A binder for this site on a DUF2141 domain-containing protein from Lewinellaceae had to solve a mixed chemical problem. Aromatic and aliphatic side chains lay on both strands and loops, interspersed with lysine, arginine and glutamate. Covering nonpolar surface is generally favorable, but burying a charge without a partner is costly.

Target sequence: MLLLLFGLLVSAPAPQTVTVKVASSAPEGGVIYLAVYENADQFDEEAPAIGFTEKSAAGKATFSVKLPASGQYALAAYHDVNENGKLDKNFWGIPTEPYGFSVLPESKWRAPKFSDVSREFSPQDTQAKLELKRWKEY

The starting design was a helical minibinder of 84 residues: GEEEEYDEEMRELLKDDDPEAVEEAKRVAERYRKRWAEEEARNNSRAYRLAKFLDFYKNLDEILDILDEYEAARGGKKKKRAAQ

Folding the sequences together gives this model.
């Protein structure tokens, strides 16, 4: 039956919407920036597939993220408390505003790899929580 | 004393290090800050700015590598990191 050919066309991977809840240790307004990395090359080259912004409501924001498929993704975010469009840093280049990842890195002193901070999304696992802290809070 | 704008945790990390290592680490930090300012002047997209926030780890990695190399040259062992 020609219906069997129609079913094969539906087997392609489908986009997946996930909910990302971000909570900053700074209970202020401002803007929370969220980056989505689809693979290690994007992460290593600091070239995320997509970026989002949401207003902070007392340090909290919720993002609705449409992913191209189930799989491994790394999420990174920072709380731009003073809304200058960047993550503020002190003399040493250390962040002075809250930041964080989809998975807490083992150490704050060394750059994480994609595999250190990535996590799986699937139709059964559509939620992520990111806790943002200032560097000295880690 | 040092200005409060210096990170207290970084100050504690550096307090017993070789002064030459500390000065080299300062030069690294200054180089990265200048690079970030130049890049921000050329590109102000939110995606770019978010991506480049991870560059602070590359700066920090370079600083810590310098400190570790000086300690190894003195026969010392690597410092414990500040608490996570």
């Amino acid at each position: 039956m020609l219906l069997l050919l129609f079913g094969l066309l539906v087997s392609a991977p489908a986009p997946q919407t996930v909910t990302v809840k971000v909570a900053s240790s700074a209970p202020e307004g401002g803007v929370i920036y969220l980056a989505v990395y689809e693979n290690a090359d994007q992460f290593d080259e600091e070239a995320p597939a997509i970026g989002f912004t949401e207003k902070s409501a007392a340090g909290k924001a919720t993002f609705s993220v449409k992913l191209p498929a189930s799989g491994q993704y790394a999420l990174a975010a920072y709380h731009d408390v003073n809304e200058n469009g960047k993550l503020d840093k002190n003399f040493w280049g250390i962040p002075t505003e809250p930041y964080g990842f989809s998975v807490l890195p083992e150490s704050k002193w060394r750059a994480p790899k994609f595999s250190d901070v990535s996590r799986e999304f699937s139709p059964q696992d559509t939620q992520a929580k990111l806790e943002l802290k200032r560097w000295k809070e880690y | 004393g040092e200005e409060e704008e210096y990170d207290e945790e970084m100050r504690e990390l550096l307090k017993d290090d070789d002064p030459e290592a500390v000065e080299e680490a300062k030069r690294v930090a200054e180089r990265y800050r200048k690079r970030w300012a130049e890049e921000e002047a050329r590109n102000n997209s939110r995606a770019y700015r978010l991506a480049k926030f991870l560059d602070f780890y590359k700066n920090l990695d370079e600083i810590l590598d310098i400190l570790d190399e000086y300690e190894a040259a003195r026969g010392g062992k690597k410092k414990k990191r500040a608490a996570q």

All structures and binding changes described here were computational predictions rather than experimental observations. Each mutant was made from the running best and compared with it. Mutations always refer to the binder, and the target's residues are identified as such.

## Mutant 1

E30K with R81E was predicted to destabilize the complex greatly. Glu30 in helix 2 had rested against target Phe91, while the loop residue Arg81 only grazed target Trp109 and Arg110. No reliable binding arrangement emerged, so neither charge reversal could be singled out.

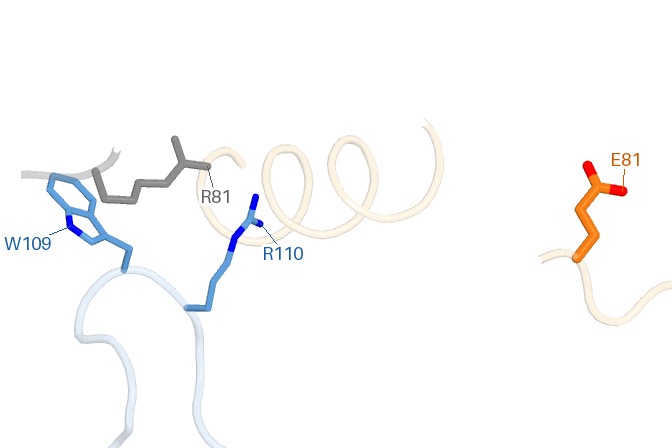
R81E, overlaid on the earlier pose near target Trp109 and Arg110, with the old side chain gray, the new one orange and target residues blue. The close-ups each come from a single predicted structure, whose polar contacts are dashed; a bond that most other predictions lack is treated as absent in the text.

## Mutant 2

N44T and F56W were predicted to stabilize the complex, giving a new running best. Loop position 44 made no lasting target contact either way. In helix 3, Trp56 kept the phenylalanine's contacts with target Lys89, Pro95 and Tyr99 and also reached target Trp135. The larger ring may have helped, although its effect was not isolated.

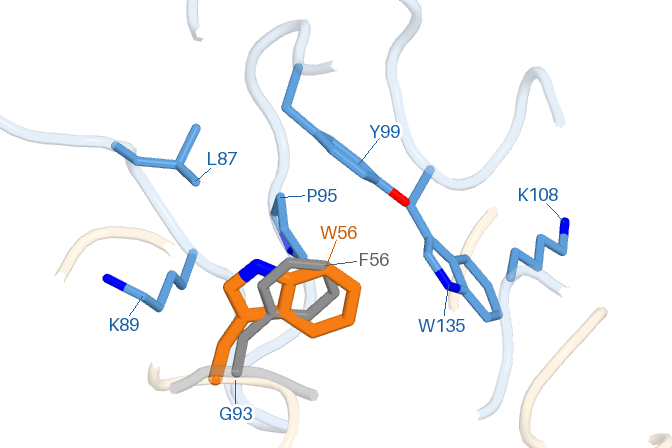
F56W among target Lys89, Pro95, Tyr99 and Trp135.

## Mutant 3

For L60R with D61E, the prediction was strong destabilization. Leu60 in helix 3 had lain against target Ile94 and Trp109. Arg60 hydrogen-bonded to the backbone of target Lys108 and Trp109 but left Ile94, while Glu61 preserved a salt bridge to target Arg110. The new hydrogen bonds perhaps failed to repay the cost of placing a charge in nonpolar surroundings.

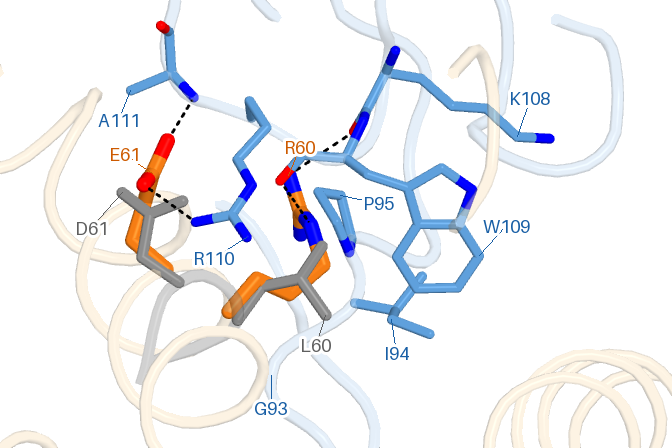
L60R and D61E beside target Ile94, Lys108, Trp109 and Arg110.

## Mutant 4

Together, E24A and N59A were predicted to stabilize the complex, and both were carried forward. Position 24 in helix 2 had no persistent target contact. Asn59 in helix 3 had hydrogen-bonded to the backbone of target Trp92, a residue that Ala59 merely brushed. Elsewhere, the backbone of binder Asp55 gained a hydrogen bond to target Glu46. Alanine's preference for helices may also have contributed.

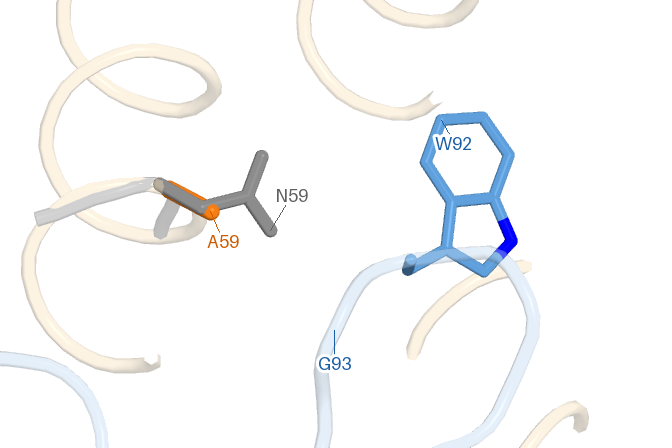
N59A next to target Trp92 and Gly93.

## Mutant 5

The combination of R46V, A82L and Q84I was predicted to stabilize the complex and became the running best. Arg46 in helix 3 had contacted target Gly51 and Phe52, whereas Val46 only skimmed target Tyr33 and Thr53. Positions 82 and 84 made little or no contact. Binder Arg49 gained a hydrogen bond to target Tyr33, so the benefit may have been indirect.

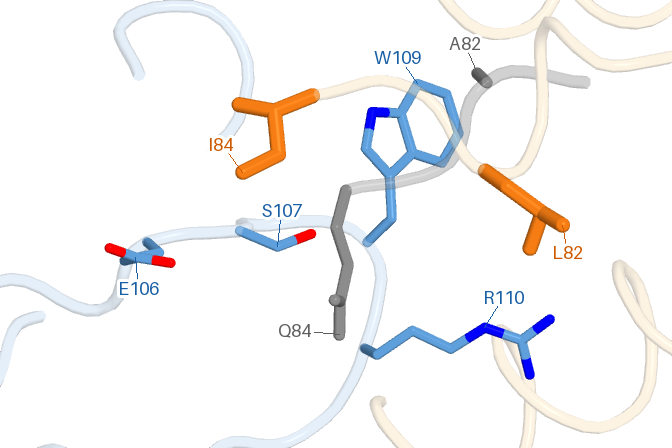
Q84I and A82L with target Glu106, Ser107, Trp109 and Arg110.

## Mutant 6

E5A, R33E and A59E brought a large predicted destabilization, with no dependable placement of the binder. Arg33 in helix 2 had covered target Phe91 and hydrogen-bonded to the backbone of target Asn90, while the other two positions made only glancing contact. Glutamate cannot donate that hydrogen bond, which offered one possible explanation.

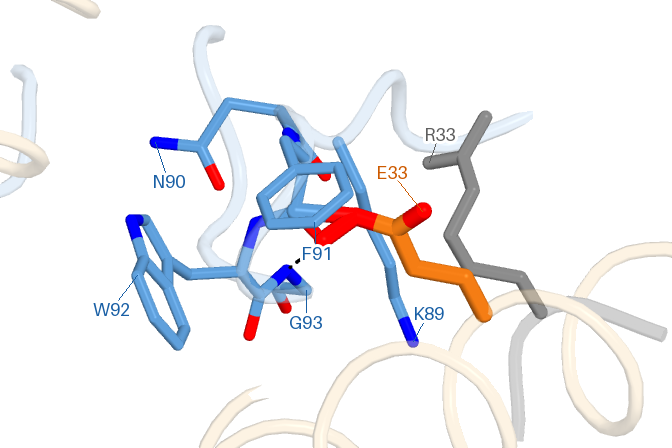
R33E near target Asn90, Phe91 and Trp92.

## Mutant 7

With L14Y, W56Q and L60I, the complex was predicted to be greatly destabilized. Tyr14 in helix 1 still met target Trp92, and Ile60 touched target Ile94, Trp109 and Trp135. Gln56, however, lost the tryptophan's contacts with target Tyr99 and Trp135. Removing that ring was a plausible cause, though the altered shapes at 14 and 60 could also have mattered.

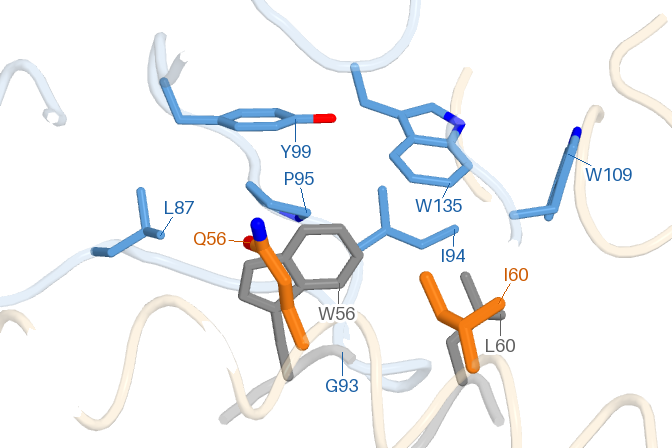
W56Q and L60I among target Ile94, Pro95, Tyr99, Trp109 and Trp135.

## Mutant 8

Y6Q, L54Y and R81E were predicted to destabilize the complex. Gln6 gave up the tyrosine's contact with target Trp92, and position 81 stayed unengaged. In helix 3, Leu54 had touched target Phe101, whereas Tyr54 met target Tyr37 and Phe43 and hydrogen-bonded to the latter's backbone. The new contacts apparently did not make up for the old ones.

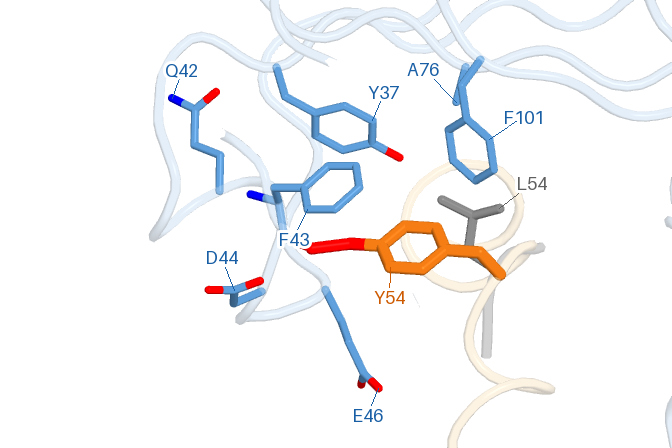
L54Y with target Tyr37, Phe43 and Phe101.

## Mutant 9

W56F with D61S left predicted stability about the same, and the running best was retained. Phe56 lost target Trp135 but touched target Leu87, while Ser61 replaced the salt bridge to target Arg110 with a hydrogen bond. This suggested that either aromatic ring could serve at 56, a reason for caution in crediting tryptophan for mutant 2.

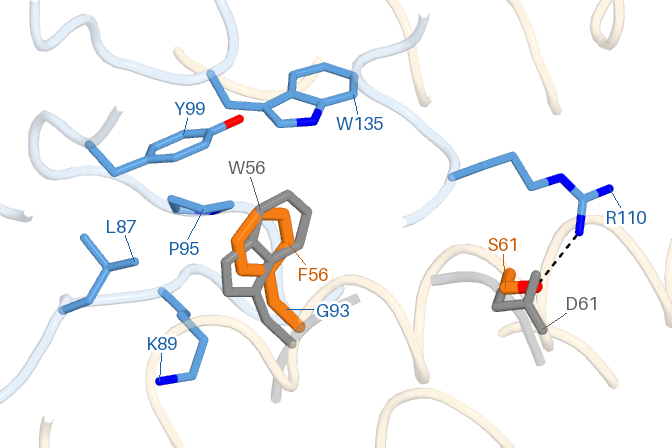
W56F and D61S with target Leu87, Tyr99, Arg110 and Trp135.

## Mutant 10

Introducing L60N and D61L was predicted to destabilize the complex severely, and no trustworthy bound structure resulted. Leu60 had contacted target Trp109, and Asp61 had paired with target Arg110. The mutations put a polar group where a nonpolar one had been and the reverse, probably mismatching at least one partner.

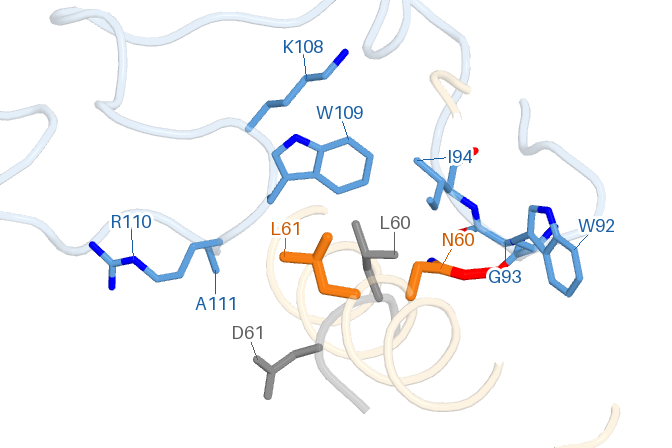
L60N and D61L near target Ile94, Trp109 and Arg110.

## Mutant 11

A25P and L64A were predicted to be strongly destabilizing. Ala25 had sat against target Trp92, which Pro25 scarcely reached. Shortening Leu64 in helix 3 removed its contact with target Trp109, and binder Asp61 lost its salt bridge. Proline may have distorted helix 2, and alanine may have left nonpolar surface uncovered.

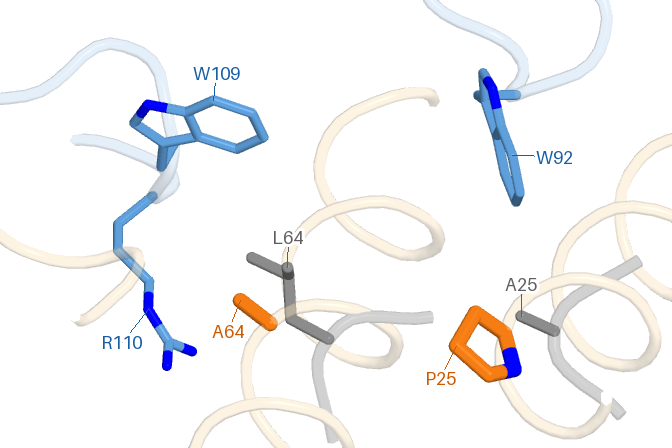
L64A and A25P with target Trp92, Trp109 and Arg110.

## Mutant 12

The pair E9R and F53L was predicted to destabilize the complex. In helix 1, the salt bridge from Glu9 to target Lys108 gave way to neighboring positive charges, although Arg9 hydrogen-bonded to the backbone of target Lys136. In helix 3, Leu53 kept the phenylalanine's contacts with target Ala76, Ala77 and Tyr78 but lost target Leu87. Repulsion, reduced packing or both could have been responsible.

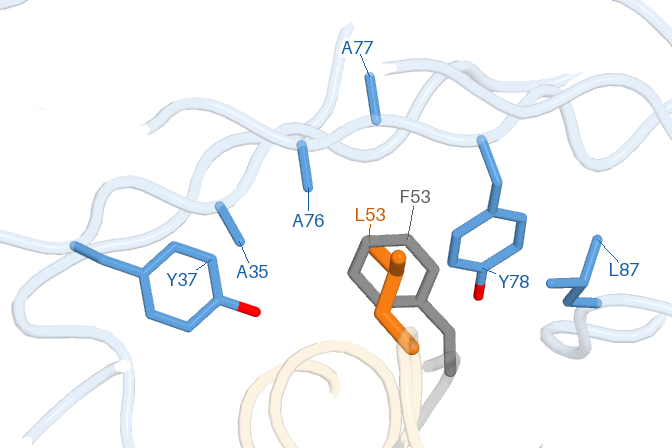
F53L against target Ala76, Ala77, Tyr78 and Leu87.

## Mutant 13

For W56N with L60E, a large destabilization was predicted, and the binder could not be placed reliably. Trp56 had spanned target Lys89, Pro95, Tyr99 and Trp135, with Leu60 against target Trp109 a helical turn away. A small amide and a carboxylate were probably poor substitutes on this largely nonpolar surface.

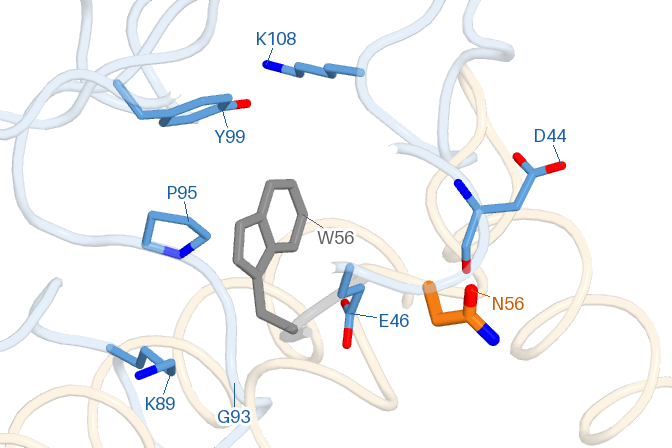
W56N, overlaid on the earlier pose near target Lys89, Pro95 and Tyr99.

## Mutant 14

R33L and L60E were predicted to destabilize the complex sharply, again leaving its geometry uncertain. Leucine could not reproduce the hydrogen bond from Arg33 to target Asn90, and glutamate brought charge to the position facing target Trp109. The recurrence of L60E cast suspicion on it, but it was never tested alone.

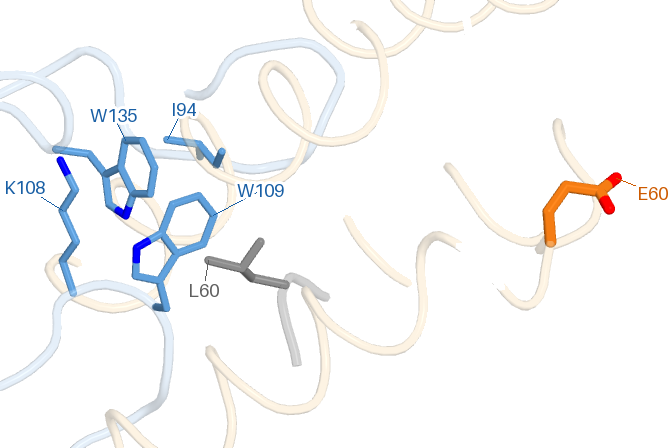
L60E, overlaid on the earlier pose near target Ile94, Trp109 and Trp135.

## Mutant 15

V28A and D61N were predicted to leave stability essentially unchanged and were not carried forward. Position 28 in helix 2 made no consistent target contact. Asn61 stayed against target Arg110 without the salt bridge. As in mutant 9, the negative charge at 61 appeared dispensable, perhaps because binder Asp65 also paired with that arginine.

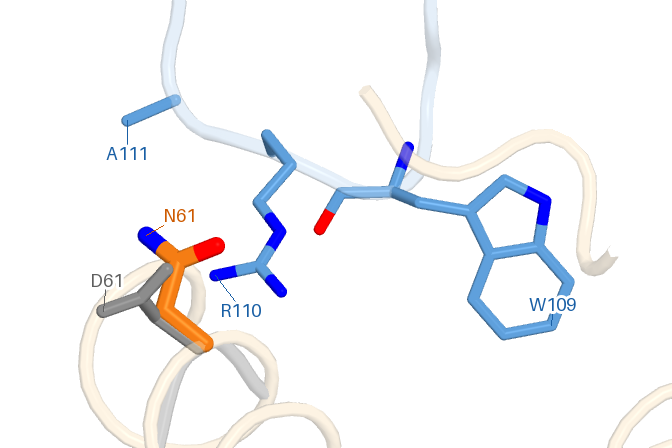
D61N beside target Trp109, Arg110 and Ala111.

## Mutant 16

Combining L14F with A25K was predicted to destabilize the complex greatly. Both original residues had contacted target Trp92. Phe14 still did, but Lys25 hardly touched it. Larger side chains may have fitted poorly around this tryptophan, although the contacts alone did not explain the size of the effect.

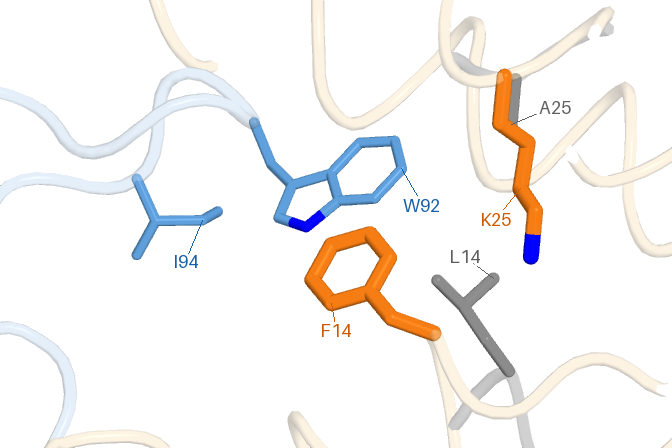
L14F and A25K around target Trp92 and Ile94.

## Mutant 17

A25F and A59F produced a strong predicted destabilization. Like the alanines before them, Phe25 lay against target Trp92 and Phe59 only grazed it. Elsewhere, binder Tyr6 lost target Trp92 and binder Lys26 lost target Phe91, suggesting that the added bulk disturbed the fit around this loop.

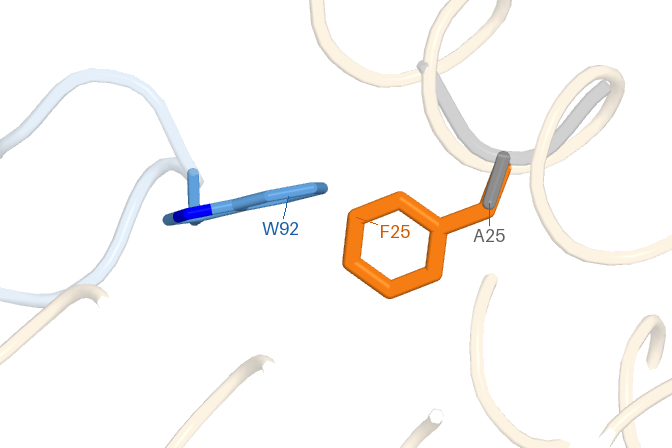
A25F beside target Trp92.

## Mutant 18

L14N with A29D was predicted to destabilize the complex severely, and no credible bound arrangement was found. Leu14 had contacted target Trp92, and Ala29 in helix 2 had touched target Phe91 and Trp92. Stripping water from an amide or a carboxylate to place it against those rings was probably costly.

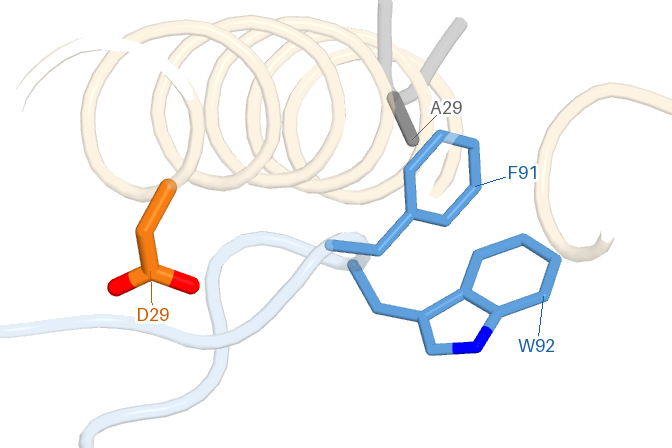
A29D, overlaid on the earlier pose beside target Phe91 and Trp92.

## The resulting design

The overall best was mutant 5, which carried E24A, N44T, R46V, F56W, N59A, A82L and Q84I. Together, these mutations were predicted to stabilize the complex greatly relative to the start.

Final sequence: GEEEEYDEEMRELLKDDDPEAVEAAKRVAERYRKRWAEEEARNTSVAYRLAKFLDWYKALDEILDILDEYEAARGGKKKKRLAI

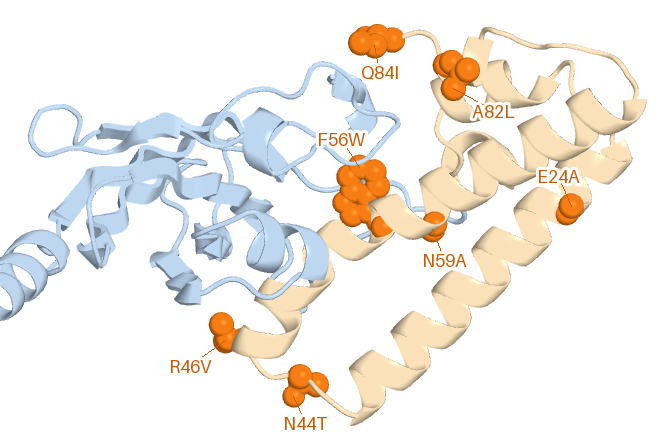
The final complex, with the target pale blue, the binder pale orange and side chains that differ from the start as orange spheres.

Because mutations always came in groups, preferences at single positions remained inferences. The predictions favored a nonpolar face on binder helix 3: Phe53 and Leu54 against the target's strands, an aromatic ring at 56 over target Pro95 and Tyr99, and Leu60 and Leu64 against target Trp109. Binder Leu50 and Tyr57 also belonged to this face but were never varied.

Around target Phe91 and Trp92, the favored binder had leucine at 14, small alanines at 25, 29 and 59, and arginine at 33. Glutamate at 9 complemented target Lys108, while aspartate, serine and asparagine all appeared acceptable at 61. The predictions disfavored designs with polar or charged replacements at 14, 29, 56 or 60, bulk or proline at 25, a shortened side chain at 64, or a positive charge at 9, even when new hydrogen bonds formed.